# A nanobody against a charged helical site on a DUF7344 protein

How does a binder grip a surface where charged side chains crowd around aromatic rings? The helical site on this DUF7344 domain-containing protein from Natronococcus mixes arginines and acids with a phenylalanine and a tryptophan. Covering the rings can release water favorably, but any charge buried along the way needs a polar partner.

Target sequence: MDRTETFEVLASADRQLVLHELVRRNGTSSVEQLSQSVAARRHQLAPEDLDEQAIERARFRLTRTHLPKLAERDVIHLDWDEDAVALADGKNAARVFGLSEELECFPPDDALEHPSRSW

Starting nanobody: QVQLVESGGGLVQAGGSLRLSCAASGSSFSIKSTGWYRQAPGKQRELVAAINRSGLIEYADSVKGRFTLSRDNAKNTVYLQMNSLKPEDTAVYYCNVISNREYWGQGTQVTVSS

Backbone model:
């Protein structure tokens, strides 16, 4: 996976939130937990304050777009039967986290204030 | 194993309509989501429309207002009604079902002539 492809992985706030949440949970989570966490962070609400529709919309975006993109690139492993998501331990995951670390050192003014259109 | 039977593709004039169907059969695994993807020659496969278990539907911006996804739960069948077809809609359309894993149909050709 080259640098352009690595940047494309990080070009969605939902994918960034998924990866950040997986790191926080020591590399593993579930689709349900990720959906709740992404919805909570996106709406800046405590989990008990989220409505079910917000969680369901996040789940749908993760299921149909973001998790498949991460899995296709071997950044995560996805098990639909067990509802399980795990960080992969290969080169592509390492490249994504390497670029993510670099980007945190270069905060463009608009990137922090403008949500990605991919969500 | 879930088995997918796609139908409804073909050749149509620009401005015409087609209705695709995707019938799921086989395993007792519950279906989480059914969707349609398409791939034109030399292009990446893209999501066209999908429906989840609760009935929430998402469409690609390029088809919004022209395509309608519907579901018949009694038949385990999802329909894609494609109206106002354009030459750029020409592609192989694939059904995708998420249950215990992803299942893909074999694809059905849609060709829209100008």
């Amino acid at each position: 996976m080259d640098r352009t492809e690595t940047f494309e992985v990080l070009a969605s706030a939902d994918r960034q939130l998924v990866l950040h949440e997986l790191v926080r949970r020591n590399g593993t989570s579930s689709v349900e937990q990720l959906s709740q966490s992404v919805a909570a962070r996106r709406h800046q609400l405590a989990p008990e304050d989220l409505d079910e529709q917000a969680i369901e919309r996040a789940r749908f975006r993760l299921t149909r777009t973001h998790l498949p993109k991460l899995a296709e690139r071997d950044v995560i492993h996805l098990d639909w039967d067990e509802d399980a998501v795990a960080l992969a331990d290969g080169k592509n995951a390492a490249r994504v986290f390497g670029l993510s670390e670099e980007l945190e050192c270069f905060p463009p003014d608009d990137a922090l204030e403008h949500p990605s259109r991919s969500w | 194993q879930v088995q997918l039977v796609e139908s409804g593709g073909g050749l149509v004039q620009a401005g015409g309509s087609l209705r695709l169907s995707c019938a799921a059969s086989g395993s007792s695994f519950s279906i989480k989501s059914t969707g349609w993807y398409r791939q034109a020659p030399g292009k990446q496969r893209e999501l066209v429309a999908a429906i989840n278990r609760s009935g929430l539907i998402e469409y690609a911006d390029s088809v919004k207002g022209r395509f309608t996804l519907s579901r018949d739960n009694a038949k385990n069948t999802v329909y894609l009604q494609m109206n106002s077809l354009k030459p750029e809609d020409t592609a192989v359309y694939y059904c995708n079902v998420i249950s215990n894993r992803e299942y893909w149909g074999q694809g059905t050709q849609v060709t829209v002539s100008s």

All structures and effects on binding here are a model's predictions, plausible but not measured. Numbering is sequential along each chain, with no antibody scheme applied.

At the start, binder S33, Y37 and N96 hydrogen-bond to target R64, while L47, A50 and I98 pack against it. In CDR2, A50, N52, L56 and E58 gather around target F60. In CDR3, I98 and E102 touch target W80, and N100 pairs backbone to backbone with target D81. Each variant is built on, and compared with, the baseline, meaning the best design so far.

## CDR2 and the flanking loops

F29S/K32Q/L56Y is predicted to be tolerated, with no clear change in affinity. Binder position 29 has no steady target contact before or after. Q32 rests on target W80, which K32 only grazes, and Y56 adds target Q53 to the leucine's contacts with E56, R57 and F60. Binder S54 gains a hydrogen bond to E56 and E58 a salt bridge to target R61, but the backbone hydrogen bond from S33 to R64 and the packing of L47 are among the losses. Gains and losses may cancel, and the baseline stays.

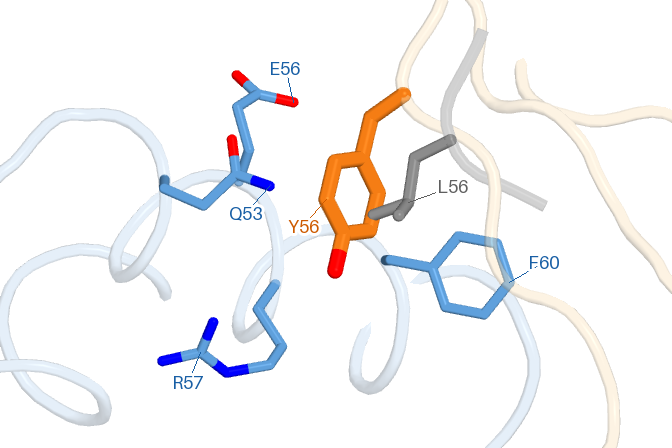
L56Y beside target Q53, E56, R57 and F60, with the old side chain gray, the new one orange and target residues blue. The close-ups each come from a single predicted structure, whose polar contacts are dashed; the text goes by what most predictions agree on, which may be fewer bonds.

I51V/S54A/E102D is expected to reduce affinity greatly, and the model cannot place the binder with confidence. In the baseline, I51 and S54 only brush target F60 and E56, while E102 lies against W80. Each mutation trims a side chain, removing inward-facing bulk, a hydroxyl or reach, but their effects cannot be separated.

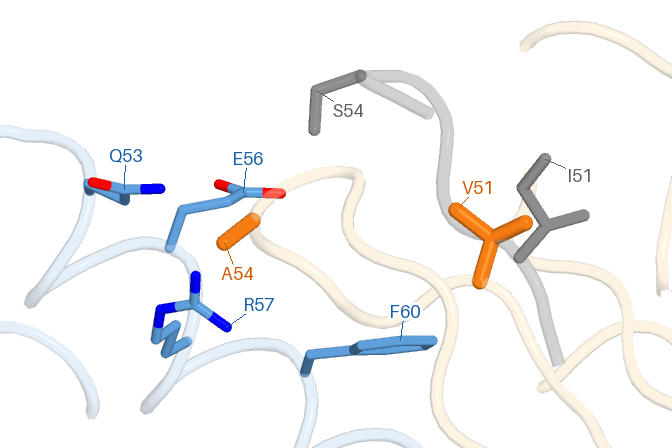
S54A and I51V overlaid on the baseline pose, near target Q53, E56, R57 and F60.

L56Y alone is predicted to be highly advantageous and becomes the baseline. The tyrosine covers the same target residues as the leucine: E56, R57 and F60. Its broad ring probably fits better against the phenyl group and the long charged side chains, while its hydroxyl suits the polar surroundings. Binder S54 now packs against and hydrogen-bonds to E56, and E58 leans on target R61. The gain comes despite losing E102's packing on W80 and Y37's bond to the R64 backbone.

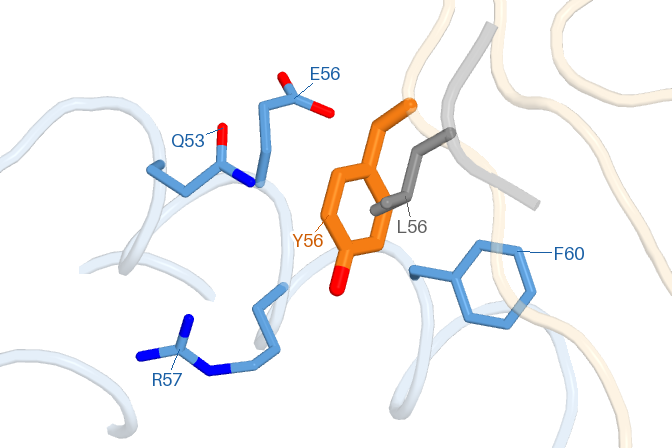
L56Y with target Q53, E56, R57 and F60.

With S28I, the model expects a steep reduction in affinity. Neither residue at this CDR1 position makes steady contact with the target. Binder Y37 shifts its hydrogen bond from the R64 side chain to the backbone, N52 comes off F60, and S54 stops packing against E56. An indirect effect through loop shape is possible, but the contacts do not show how it would arise.

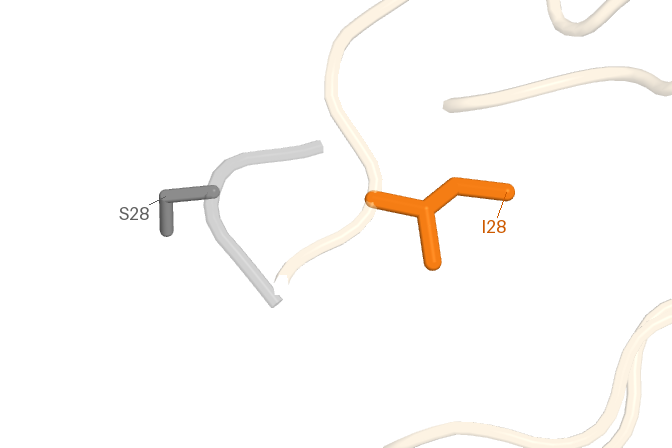
S28I with the old binder overlaid on the new pose and no target residue close enough to draw.

N52F/Y56H/N100S is predicted to be severely damaging and yields no reliable complex. It enlarges one neighbor of target F60, N52, and gives another, Y56, a smaller, more polar ring. Serine could in principle keep N100's backbone pairing with target D81, though it offers less to pack with. Any of these could contribute.

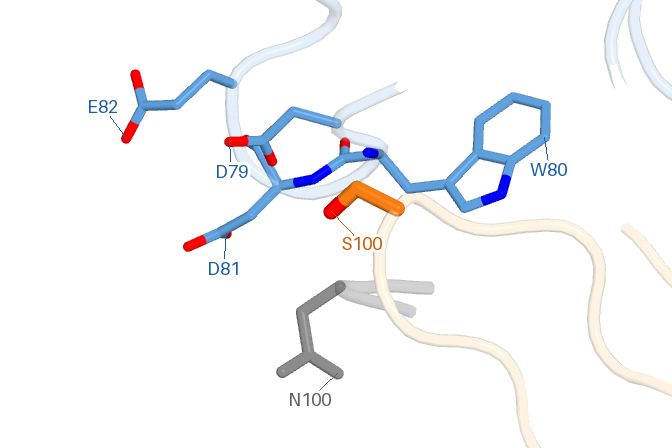
N100S overlaid on the baseline pose, beside target D79, W80, D81 and E82.

## Around target R64 and W80

S33E/G35T/R101L is expected to reduce affinity sharply, leaving the binding mode uncertain. Binder S33 normally holds target R64 through both backbone and side chain, G35 sits at the edge of that arginine, and R101 hardly reaches W80. Glutamate complements arginine in charge, but E33 and the branched T35 may crowd a space that small residues leave open.

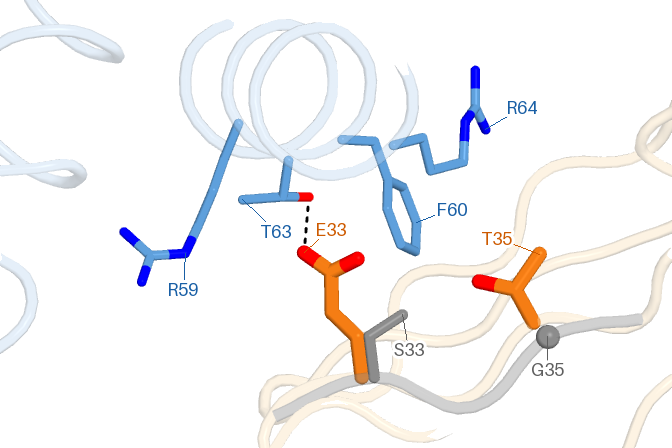
S33E and G35T near target R59, F60, T63 and R64.

On its own, K32Q is predicted to be strongly damaging. The glutamine packs against target W80 more than the lysine does, and binder S99 gains a backbone hydrogen bond to W80. However, S33 trades its backbone bond to R64 for packing, L47 leaves R64, and S54 loosens from E56. The same S33 and L47 losses appear in F29S/K32Q/L56Y, suggesting that Q32 offsets the tyrosine's benefit there by disturbing the hold on R64.

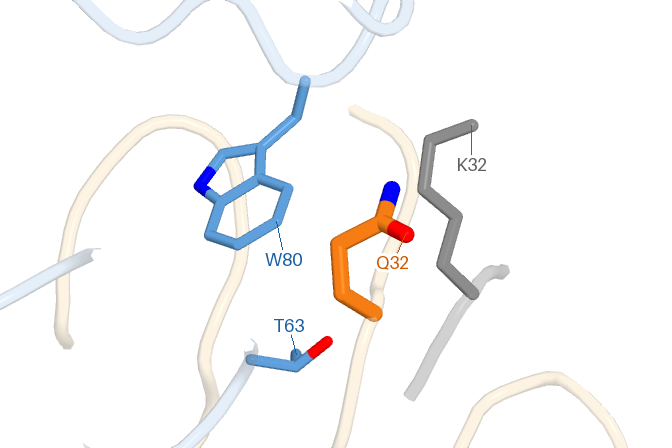
K32Q beside target T63 and W80.

For F29Q/Y56R/S99A, the prediction is a large reduction in affinity, with no dependable pose. Binder F29 and S99 only skim target D81 and W80, whereas Y56 covers part of the helix. An arginine there might pair with target E56, but it gives up the ring and brings positive charge toward R57. That is a plausible cause, though losing F29 could also unsettle CDR1.

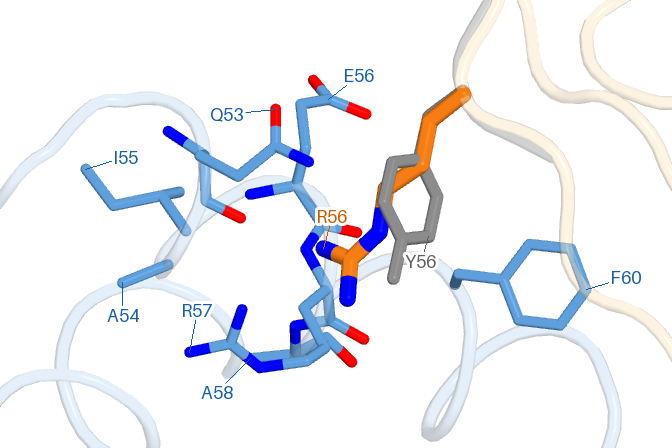
Y56R overlaid on the baseline pose, near target Q53, E56, R57 and F60.

I98V is expected to reduce affinity drastically, and no convincing complex forms in the model. Binder I98 packs against both target R64 and W80, linking the two ends of this patch. Valine keeps the branching and hydrophobicity but is a carbon shorter, so the full reach of isoleucine appears to matter.

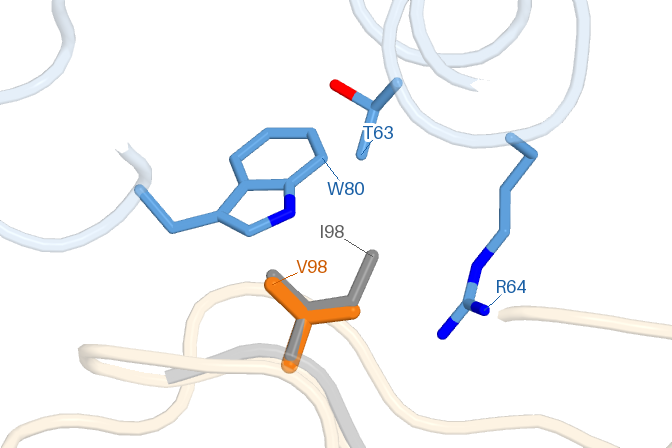
I98V overlaid on the baseline pose, with target T63, R64 and W80.

## The F60 helix and its surroundings

S28I/N52L/S54G is predicted to enhance affinity, and all three mutations pass into the baseline. Where N52 touches target F60, L52 lies against both R59 and F60, plausibly a better nonpolar match for the ring and the arginine's carbon chain. G54 gives up the serine's hydrogen bond and packing with E56, while binder K32 settles onto W80. I28 still has no steady contact. Since S28I alone is predicted to be damaging, the CDR2 changes are the likelier source of the gain, but neither is isolated.

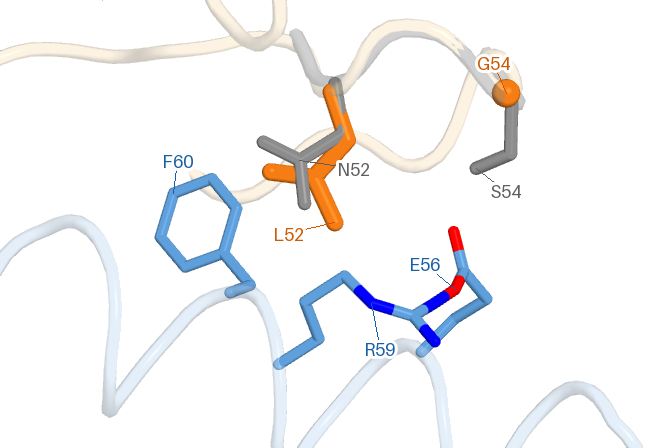
N52L and S54G with target E56, R59 and F60.

L52K/G54D/Y56D is expected to reduce affinity heavily, and the binder finds no well-defined position. Charges replace both the leucine and the tyrosine that cover target F60. K52 would also sit near target R59, and the aspartates near target E56, so repulsion may compound the lost packing.

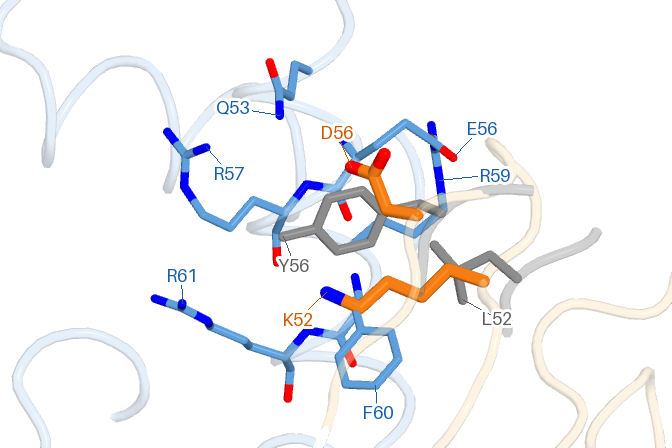
Y56D and L52K overlaid on the baseline pose, near target E56, R57, R59 and F60.

The CDR3 mutation S99F is predicted to be very damaging, with no trustworthy placement of the binder. S99 makes only glancing contact with target W80 and D81, so lost contacts do not explain the result. A bulky ring might distort the loop between I98 and N100, which both engage the target.

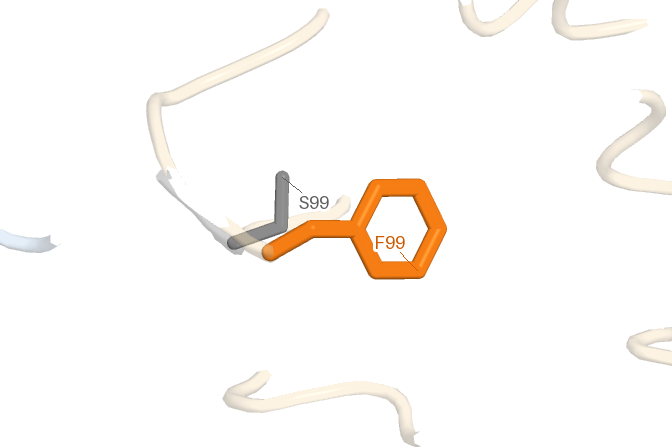
S99F overlaid on the baseline pose, with no target residue close enough to draw.

A major reduction in affinity is expected for S33T/Y56G/S99A, whose pose is unresolved. Glycine removes the whole side chain that covers target E56, R57 and F60. Threonine keeps the hydroxyl of S33 but adds a methyl group beside R64, and A99 alters a marginal contact. The missing ring is an obvious suspect, although not the only one.

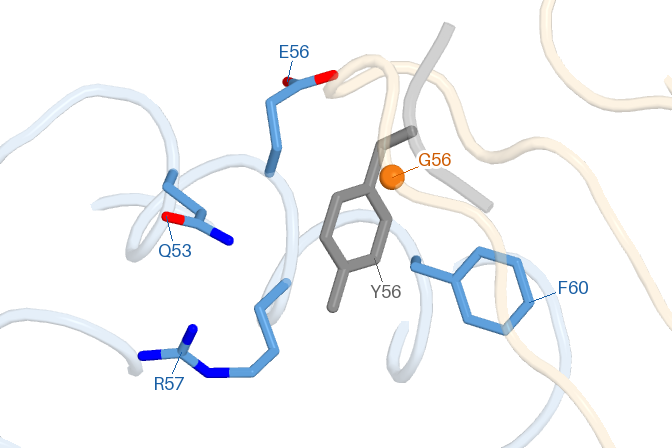
Y56G overlaid on the baseline pose, beside target Q53, E56, R57 and F60.

Y56N by itself is predicted to be severely damaging, and the model no longer settles on a complex. Asparagine can form hydrogen bonds but cannot span target E56, R57 and F60 as tyrosine does. Together with the workable leucine of the starting design, this suggests that the position needs a sizeable packing surface more than a polar group.

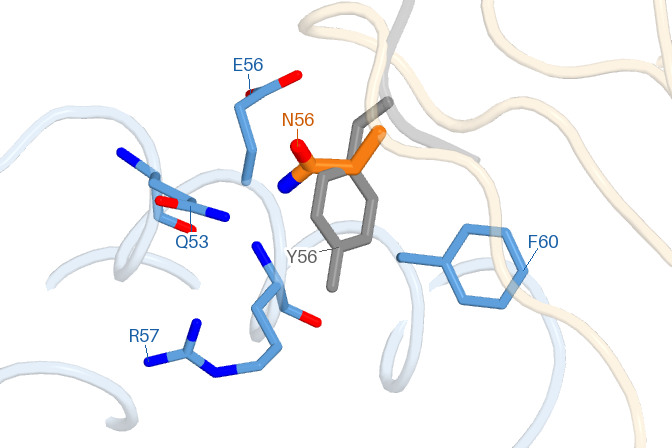
Y56N overlaid on the baseline pose, with target Q53, E56, R57 and F60.

K32S/A50H/Y56I is expected to reduce affinity greatly and gives no credible binding mode. In this baseline, K32 packs against target W80 and hydrogen-bonds to its backbone, and serine is probably too short to do either. Histidine adds bulk where A50 fits against F60 and R64, and isoleucine swaps the flat ring of Y56 for a branched chain. No single mutation can be blamed.

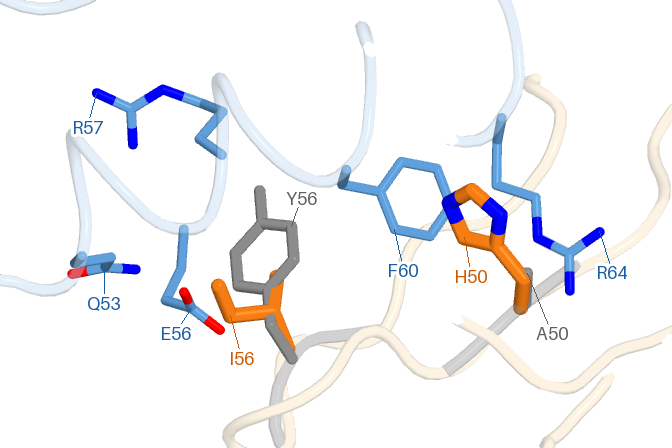
Y56I and A50H overlaid on the baseline pose, near target E56, R57, F60 and R64.

## Between target R59 and R64

S33D/G35S/E102G is predicted to be strongly damaging, although a complex is still modelled. D33 forms a salt bridge with target R59 in place of the serine's hydrogen bonds to R64, while positions 35 and 102 lose their faint contacts. Binder Y37 loses its bond to R64 and A50 its packing there. K32 leaves W80 for a salt bridge with target D81, and binder R53 ends up against the like-charged R59. The new ion pairs seem a poor exchange for the network around R64.

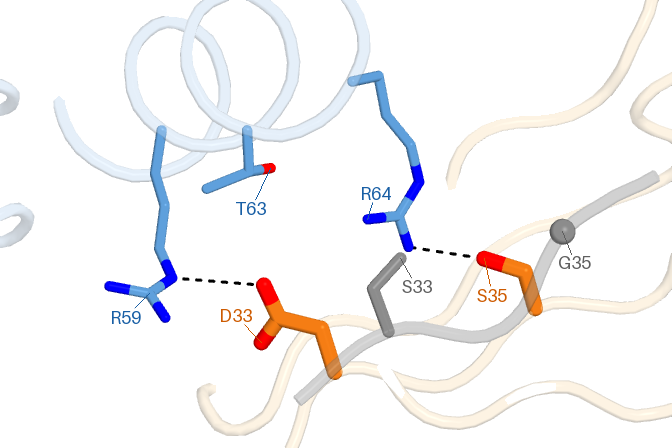
S33D and G35S with target R59, T63 and R64.

L52F is expected to reduce affinity steeply, with the binder's placement left in doubt. Leucine fits against target R59 and F60, and the larger, rigid ring may not. N52F/Y56H/N100S has the same predicted outcome, consistent with a limit on size or shape here.

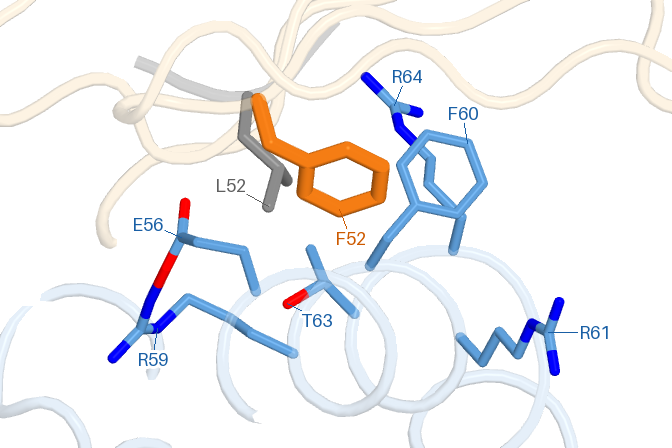
L52F overlaid on the baseline pose, near target E56, R59, F60 and R64.

For A50K, the predicted damage is severe and no reliable pose emerges. The methyl group of A50 tucks against target F60 and R64. Lysine would push a long chain into that space and bring a positive charge next to the arginine, so crowding and repulsion are both plausible.

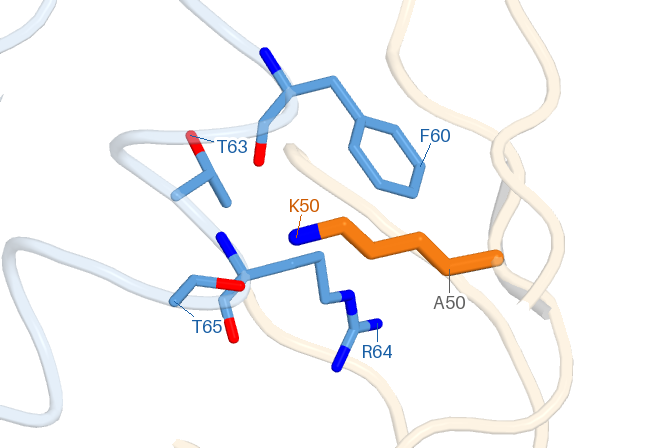
A50K overlaid on the baseline pose, with target F60, T63, R64 and T65.

L52D is predicted to reduce affinity by a wide margin. The leucine's packing against target R59 and F60 disappears, and the aspartate lies near the like-charged E56 without forming a salt bridge to R59. Binder Y37 regains its bond to the R64 backbone, which evidently does not compensate. Lost nonpolar cover and repulsion probably both contribute.

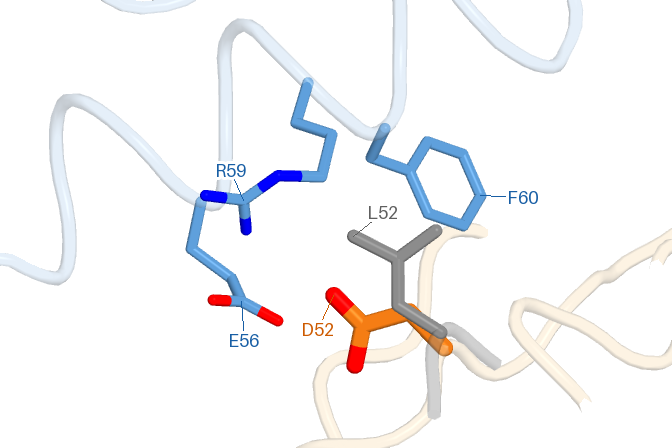
L52D beside target E56, R59 and F60.

## What this target wants

The best design is S28I/N52L/S54G/L56Y. Its interface is modelled with confidence, and it is expected to enhance affinity greatly over the starting nanobody.

Final nanobody: QVQLVESGGGLVQAGGSLRLSCAASGSIFSIKSTGWYRQAPGKQRELVAAILRGGYIEYADSVKGRFTLSRDNAKNTVYLQMNSLKPEDTAVYYCNVISNREYWGQGTQVTVSS

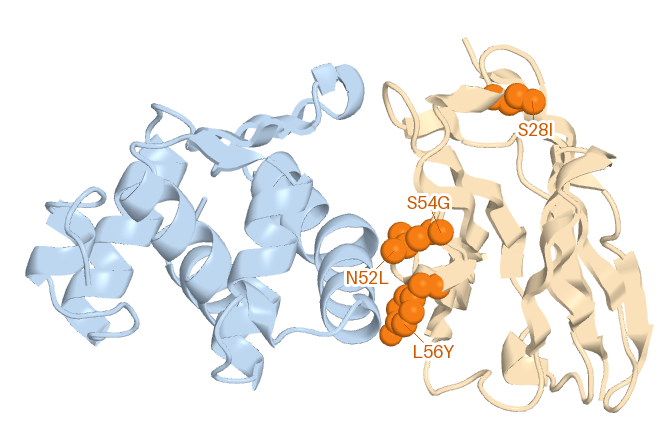
The whole final complex, with the target pale blue, the binder pale orange and side chains that differ from the start as orange spheres.

Around target F60, the predictions favor well-fitted, uncharged side chains. Tyrosine at binder position 56 is the clearest gain, covering E56, R57 and F60. Leucine at 52 fits against R59 and F60, where phenylalanine and aspartate fare badly. Binder E58 completes this patch, packing on F60 and forming a salt bridge with target R61.

Around target R64, the predictions favor keeping the neutral hydrogen-bonding partners S33, Y37 and N96, along with the packing of L47, a small A50 and a full-length I98. At the W80 and D81 edge, they favor lysine at 32, a small residue at 99 and retention of N100's backbone pairing.

They argue against shrinking positions 56 or 98, adding bulk at 50 or 99, and placing charges at 50 or 52. New contacts, even salt bridges, are not predicted to help when they come at the expense of the hold on R64.